Editing a helical minibinder against a Youngiibacter polyketide cyclase

The binder covered a patch of mixed character on the polyketide cyclase from Youngiibacter: a loop running into a helix, with hydrophobic side chains set among charged and polar ones, and a neighbouring phenylalanine. All structures and binding effects here are computed predictions, and none came from experiment.

Target sequence (possibly one domain of the protein): MHINKKSLFIKATPEKIYAFARDPLKWGQWYANLSEIKLEKGDGGVGSVIHSMYNLFGMHVPTIVEVTEDLSSPELCRWAGLIKGNITGKQIFTYTARDGGTEVEIELEYTLPAGIIGRIADKLLIEKVKDNDLVHTLENLKVFCEG

Starting binder, 73 residues: QSPLERAARRQAEFIRAAIPRGAELEELKLLKGIAAILIRLFAEDEDYEEIVELFKEVLRELEEEIEELEAQQ

Predicted starting complex, target first:
Amino acid sequence: MHINKKSLFIKATPEKIYAFARDPLKWGQWYANLSEIKLEKGDGGVGSVIHSMYNLFGMHVPTIVEVTEDLSSPELCRWAGLIKGNITGKQIFTYTARDGGTEVEIELEYTLPAGIIGRIADKLLIEKVKDNDLVHTLENLKVFCEG
Amino acid sequence: QSPLERAARRQAEFIRAAIPRGAELEELKLLKGIAAILIRLFAEDEDYEEIVELFKEVLRELEEEIEELEAQQ
């Protein structure tokens, strides 16, 4: 099991950022290495089920996300999802009002499929790749929400 | 030598070992993809130039072996 946590300041209100980020049909535009988004159930609220394709080390890994938290307010927004299938885990986004903008934090807990683990000699490489992906994800979100 | 640099060098050794072990064409292609991703990852940081060059050499070795095996088919 691996845990990654990254944050970035975005110069926009929590509710503005969250309105964009919570829409599953937008995820492929900003979440690094994620594509082929399909809504199985719901529209993005709690109980929604979303299918996608995640590209990890050049391997295309089908993923399923079930939304478990979807909270919005002027000072704090929070999203949480359970990741199911070949990758399992939990992802939490927290959008906290700060002076002049929002601190956006991603916390990701996950377990990778054996085929990926068996080809990587050291878990530090996995952690580095995921850290890089989360940083790029936050930077993409910043570009979309500030520009 | 940082822990991440040691991990990268261990990964390069792991990939290289597949050639004398006689890994099949499909496995070599997967390892080539991993090497390419690691080149891009480490190229973002100038402190890892030696690691980038290491994986470029690994990539060349994989490409040579893949070419030889494809020529036999």

The binder presented its first two helices to this patch. Helix 1 ran along the target from Arg119 to Lys128, and helix 2 reached from the target's Phe57 and Arg119 across to Asn132. Each mutant was made from the running best and compared with it.

1. Tyr48Asp replaced a binder loop residue that had no lasting contact with the target. The edit was predicted to be neutral, and the starting design remained the running best. The aspartate found no partner either, which probably explains why so different a side chain mattered so little.

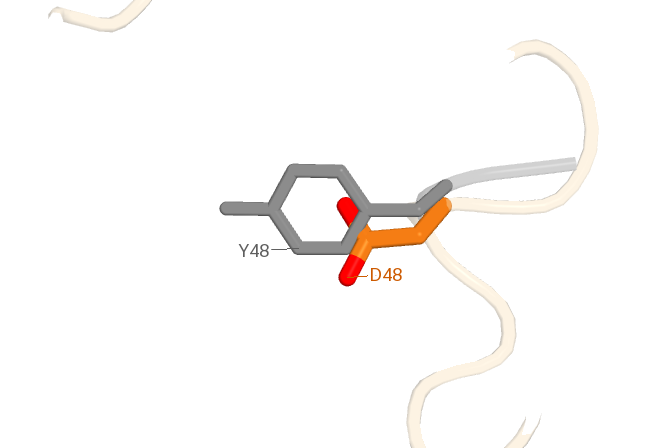
Tyr48Asp, with no target residue near enough to draw; close-ups show the old side chain in gray, the new one in orange and target residues in blue. Throughout, dashed lines are the polar contacts of just the one model drawn; some don't hold up in repeat predictions, and the text doesn't count them.

2. Arg10Trp removed a helix 1 arginine that formed a salt bridge with the target's Asp122. Predicted affinity stayed about level, so the edit was not kept. The tryptophan lay against the target's Ala121 and Asp122. Either this contact made up for the salt bridge, or the bridge had contributed little.

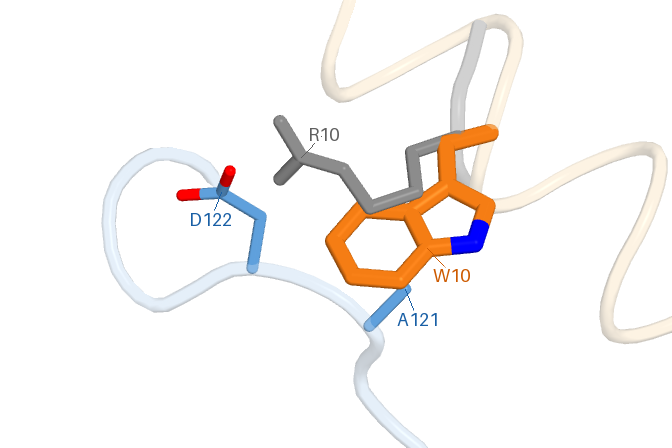
Arg10Trp with target residues Ala121 and Asp122.

3. Gln11Gly/Glu44Ile changed both helices. Gln11 had hydrogen-bonded to the target backbone at Arg119 and Ala121 while resting on Ile120 and Leu125, and Glu44 had only grazed the target's Asn132 and His136. The mutant ranked far lower, with no reliable bound arrangement. Glycine cannot supply those side-chain hydrogen bonds and tends to destabilize helices, making it the likelier culprit, though the edits were not separated.

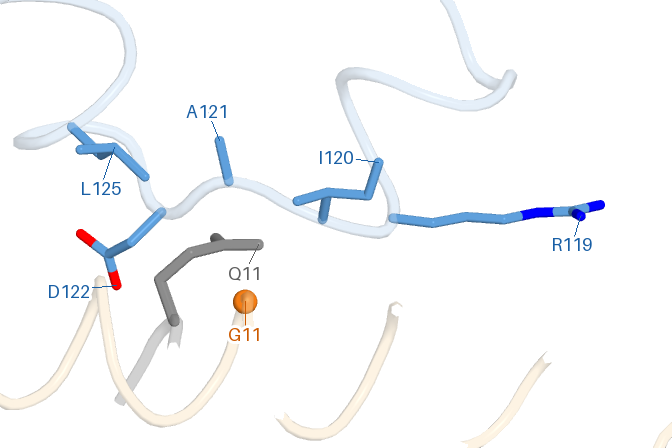
Gln11Gly with the target's Arg119, Ile120, Ala121, Asp122 and Leu125.

4. Leu4Lys/Glu44Asp altered a helix 1 leucine that lay against the target's Leu124 and Lys128, and shortened the lightly engaged Glu44. The pair was predicted to diminish binding sharply. Lys4 sat close to the target's Lys128 and Asp44 made no stable contact, although the binder's Glu27 now reached the target's Arg119. Repulsion between the lysines is a plausible cause, but the shorter acid may have contributed.

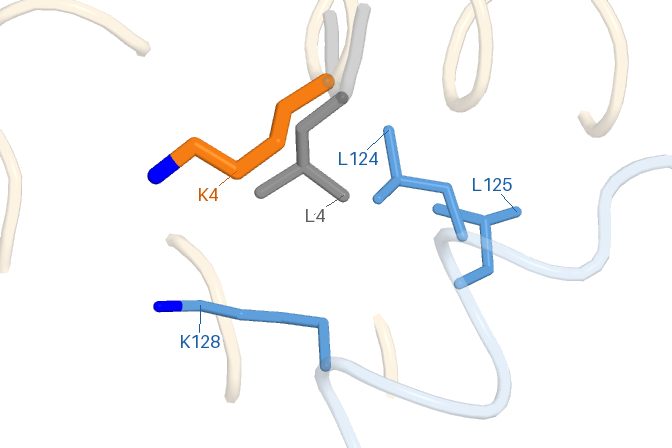
Leu4Lys with target residues Leu124, Leu125 and Lys128.

5. Ile34Val trimmed a carbon from a helix 2 residue seated against the target's Phe57 and Ile120. Predicted affinity fell, and the isoleucine stayed. Valine touched the same residues, so the contacts alone do not explain the drop. The smaller side chain may have filled this hydrophobic spot less snugly.

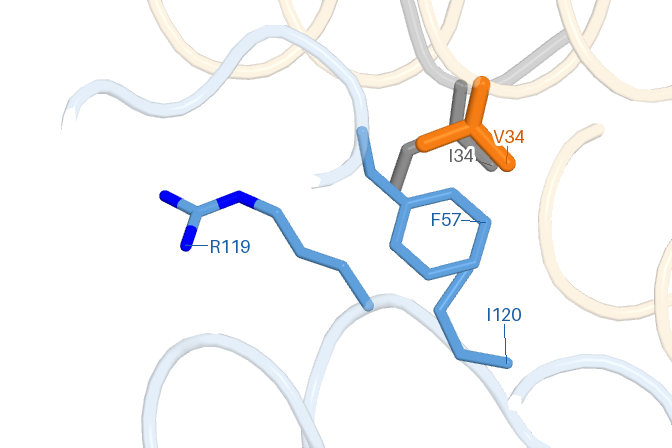
Ile34Val with the target's Phe57, Arg119 and Ile120.

6. Gln11Trp put a large aromatic in place of the glutamine that hydrogen-bonded to the target loop's backbone. It was predicted to be severely deleterious, and the binder could no longer be placed with confidence. An indole probably neither fits this spot nor reproduces the bonding of an amide.

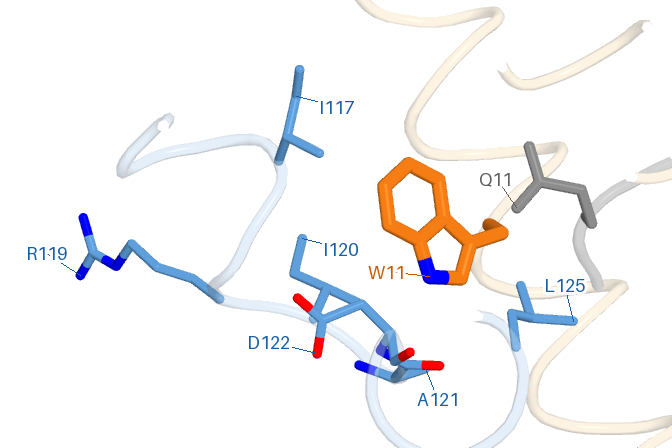
Gln11Trp with target residues Ile117, Arg119, Ile120, Ala121, Asp122 and Leu125.

7. Leu30Tyr/Leu41His replaced two helix 2 leucines, the first touching the target's Arg119 and the second its Lys128, Val129 and Asn132. This mutant ranked lower. Tyr30 still met Arg119, while His41 kept Val129 and hydrogen-bonded to Asn132 but left Lys128. Elsewhere, the binder's Leu4 gained the target's Leu125, and Ile34 lost the target's Phe57. The new hydrogen bonding apparently did not offset the costs, which cannot be assigned to either edit alone.

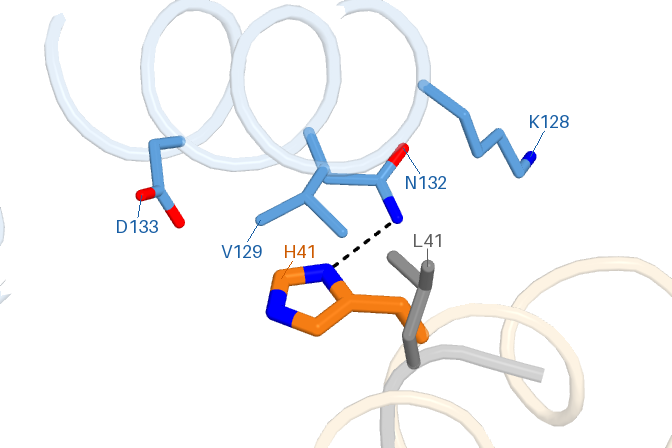
Leu41His with the target's Lys128, Val129, Asn132 and Asp133.

8. Ala7Leu/Ala8Arg enlarged adjacent alanines in helix 1. Ala7 had sat against the target's Asp122 and Leu125, and Ala8 had just brushed Leu125. The edits were expected to reduce affinity drastically, and no dependable complex emerged. The helix seems to run too close to the target here for such bulk, though either residue could have been responsible.

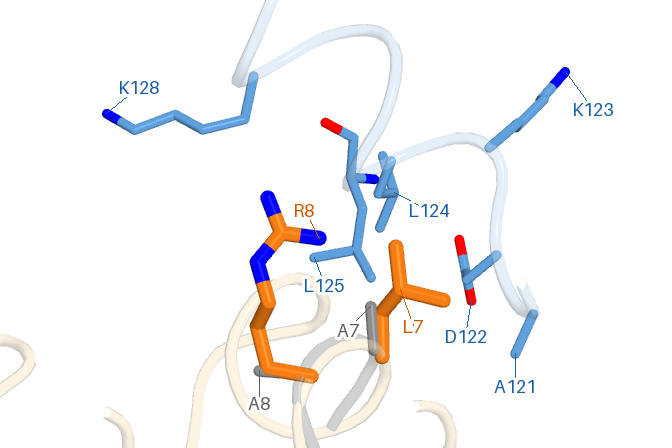
Ala7Leu/Ala8Arg laid onto the earlier design's pose, with target residues Ala121, Asp122, Lys123, Leu124, Leu125 and Lys128.

9. Phe14Trp enlarged a helix 1 ring that leaned on the target's Arg119. Predicted affinity fell steeply. The tryptophan kept Arg119 and also reached the target's Gly118, so no lost contact accounts for the result. Perhaps the larger ring crowded the loop.

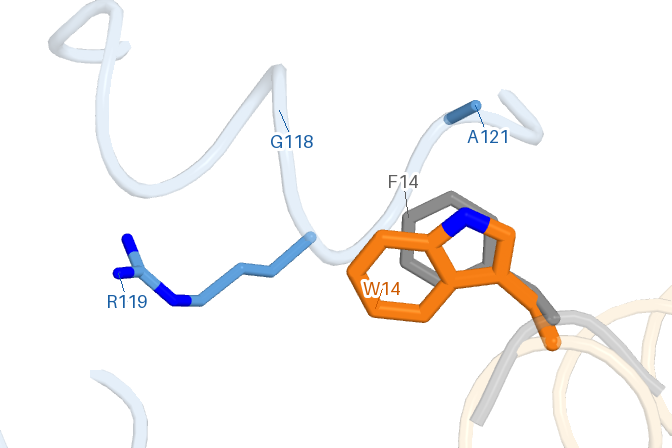
Phe14Trp with the target's Gly118, Arg119 and Ala121.

10. Ala7Tyr/Ile34Glu changed the alanine facing the target's Asp122 and Leu125, together with the isoleucine on its Phe57 and Ile120. The mutant ranked much lower and had no trustworthy docked structure. Tyrosine may have been too large, and burying a carboxylate among hydrophobic residues is usually costly, but this pair could not distinguish the two effects.

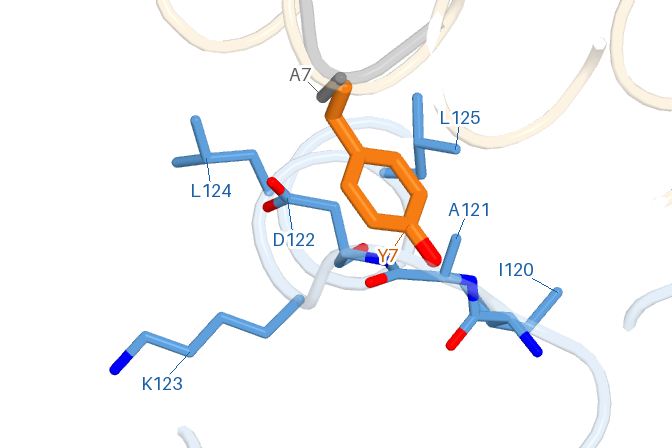
Ala7Tyr laid onto the earlier design's pose, with target residues Ile120, Ala121, Asp122, Lys123, Leu124 and Leu125.

11. Leu41Val shortened the helix 2 residue lying across the target's Lys128, Val129 and Asn132. It was predicted to boost binding and became the running best. Valine kept those partners, while the binder's Phe42 now touched Lys128 and its Asp45 formed a salt bridge with that lysine. The binder's Leu4 gained the target's Leu125, whereas Gln11 lost its hydrogen bond to Ala121 and Ile34 lost Phe57. The compact side chain may have let the end of helix 2 settle closer to the target.

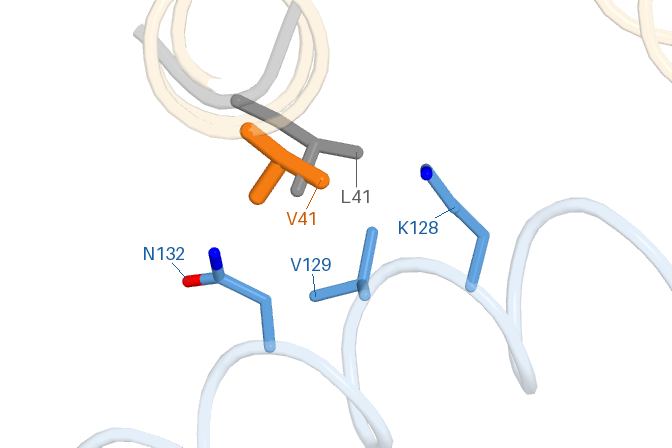
Leu41Val with the target's Lys128, Val129 and Asn132.

12. Ala7Tyr was next made alone on the Val41 design, where the alanine touched the target's Asp122. It was predicted to be strongly deleterious, again leaving the binding mode uncertain. Tyrosine was therefore enough to do the damage without Ile34Glu, most likely because position 7 had little room.

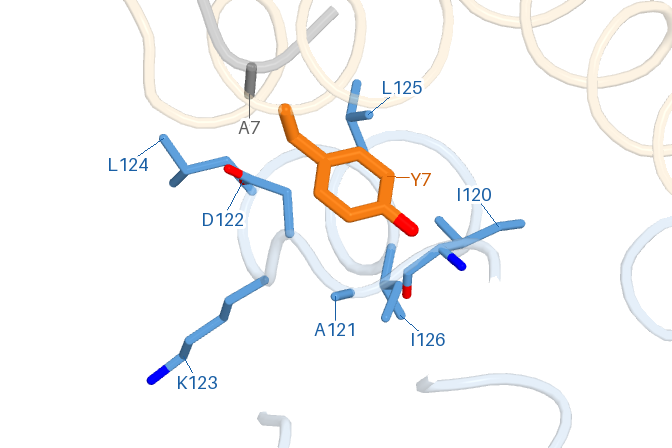
Ala7Tyr laid onto the earlier design's pose, with target residues Ile120, Ala121, Asp122, Lys123, Leu124, Leu125 and Ile126.

13. Phe14Leu/Leu31Phe effectively moved a ring from helix 1 to helix 2, at positions that both touched the target's Arg119. Predicted affinity rose, and both edits joined Val41 in the running best. Both new residues met Arg119, as did the binder's Glu27, and Leu14 also reached the target's Ala121. Gln11 recovered its hydrogen bond to Ala121 and nestled against it, although Leu4 lost the target's Leu125 and Phe42 lost Lys128. The pair probably fitted better around the arginine and its loop, but neither edit was tested alone.

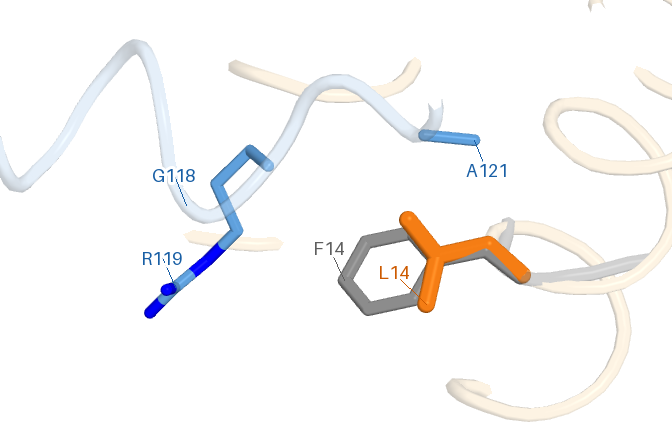
Phe14Leu with the target's Gly118, Arg119 and Ala121.

14. Leu4Ile/Phe42His changed the leucine on the target's Leu124 and Lys128 and the helix 2 phenylalanine on its Leu125. The combination was expected to reduce affinity and was dropped. Ile4 touched Leu124 and Leu125, His42 touched Lys128 instead of Leu125, and the binder's Arg40 gained a salt bridge with the target's Asp133. Losing the phenyl ring's cover over Leu125 is one possible reason, though the isoleucine may share the blame.

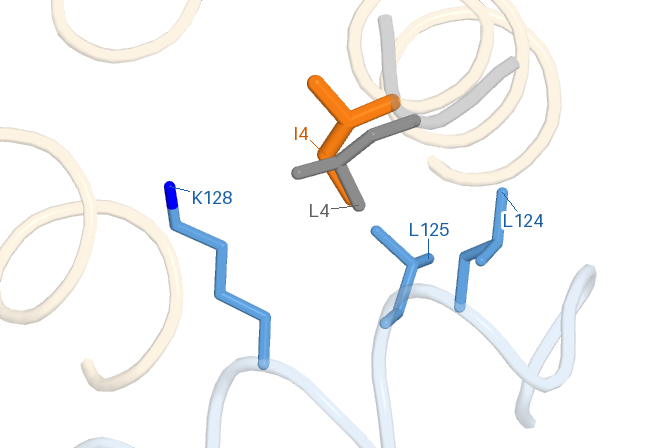
Leu4Ile with the target's Leu124, Leu125 and Lys128.

15. Gln11Leu offered a nonpolar side chain of similar size to the glutamine, which hydrogen-bonded to the target backbone at Arg119 and Ala121 and touched Ile120, Ala121 and Leu125. The mutant ranked lower. Leucine retained Ile120 and Leu125 but could not make the hydrogen bonds. The binder's Leu14 and Glu27 lost their hold on the loop, while Leu4 and Phe42 regained the target's Leu125 and Lys128, respectively. Together with the glycine and tryptophan mutants, this suggests that the amide anchored the binder to the loop.

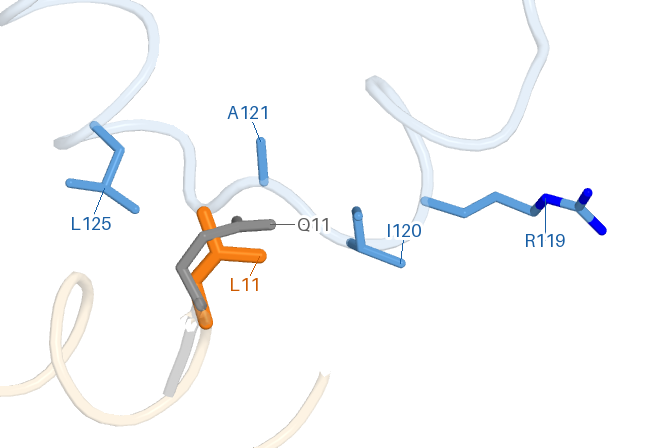
Gln11Leu with the target's Arg119, Ile120, Ala121 and Leu125.

16. Ile37Thr put a smaller, more polar residue at a helix 2 position touching the target's Phe57 and Val129. The edit was expected to enhance affinity and was carried into the running best. Threonine kept both partners, the binder's Phe42 regained the target's Lys128, and Glu44 settled against the target's His136. As at position 41, reduced bulk may have improved the seating of helix 2; no hydrogen bond from the threonine to the target was seen.

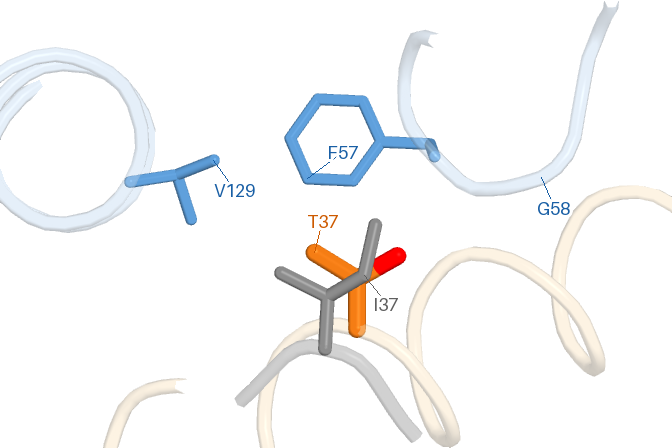
Ile37Thr with the target's Phe57, Gly58 and Val129.

17. Leu30Gln replaced a leucine that by now touched the target's Met59 and Arg119. Predicted affinity hardly moved, and the running best was unchanged. Glutamine stayed against Met59 and hydrogen-bonded to Arg119, while the binder's Ile34 also reached Met59. The polar contact seems to have been an even trade for the nonpolar one.

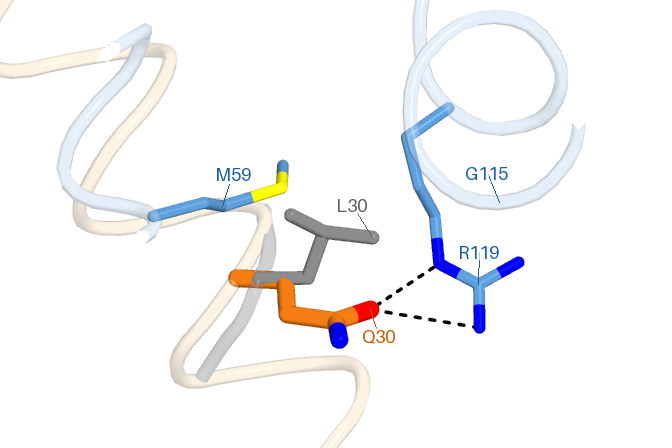
Leu30Gln with the target's Met59, Gly115 and Arg119.

18. Leu4Gln returned to the leucine on the target's Leu124 and Lys128. It was predicted to be neutral and was not adopted. Glutamine gave up Leu124 but lay along Lys128 and hydrogen-bonded to it, and the binder's Leu38 picked up the target's Leu125. Position 4 apparently did not need to be hydrophobic, which fits charge repulsion as a cause of the earlier Leu4Lys/Glu44Asp result.

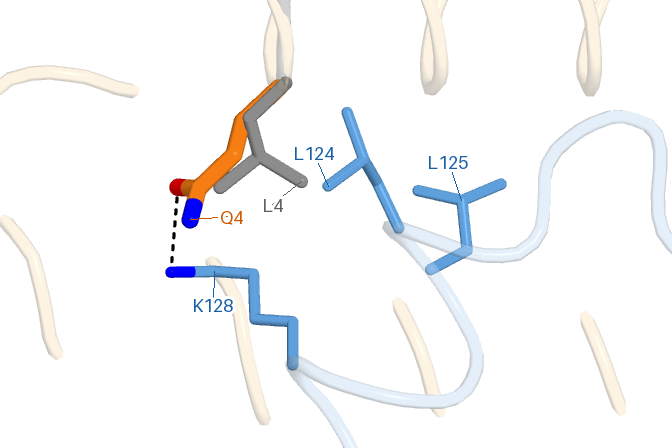
Leu4Gln with the target's Leu124, Leu125 and Lys128.

The overall best was mutant 16, carrying Phe14Leu/Leu31Phe/Ile37Thr/Leu41Val. It ranked far higher than the starting design, and its interface was predicted with confidence.

Final binder: QSPLERAARRQAELIRAAIPRGAELEELKLFKGIAATLIRVFAEDEDYEEIVELFKEVLRELEEEIEELEAQQ

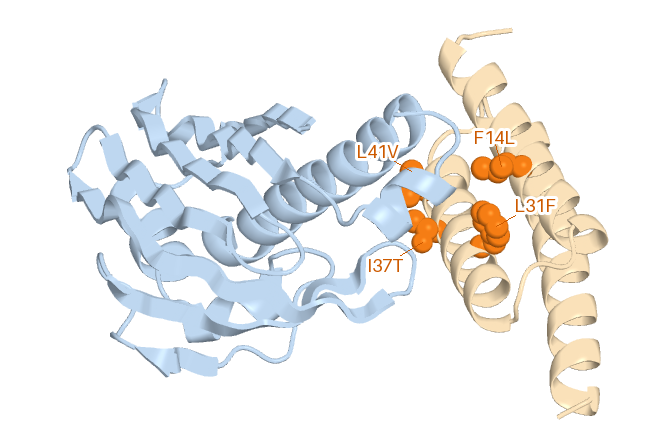
The whole final complex, with the target in pale blue, the binder in pale orange and side chains that differ from the start as orange spheres.

Against the target's Arg119 to Asp122 loop, the predictions favor a close-fitting helix 1, with glutamine at binder position 11 to hydrogen-bond to the backbone and a small residue at 7. They favor surrounding the target's Arg119 with Leu14 and Phe31, which were supported only as a pair, while Glu27 supplied a salt bridge in the final model.

Along helix 2, the predictions favor the full bulk of isoleucine at 34, against the target's Phe57 and Ile120, but compact threonine at 37 and valine at 41, beside its Val129. In the final model, the binder's Phe42 covered the target's Leu125 and Lys128, Asp45 paired with Lys128, Arg40 hydrogen-bonded to Asn132, and Glu44 to Asn132 and His136. None of those four binder positions was edited alone.

Positions 4 and 30 tolerated glutamine, 10 tolerated tryptophan and 48 tolerated aspartate, all without predicted gain. The predictions argue against bulk at 7, replacing Gln11, tryptophan at 14 and valine at 34. Less certainly, since the evidence came from paired edits, they also disfavor a positive charge at 4, next to the target's Lys128.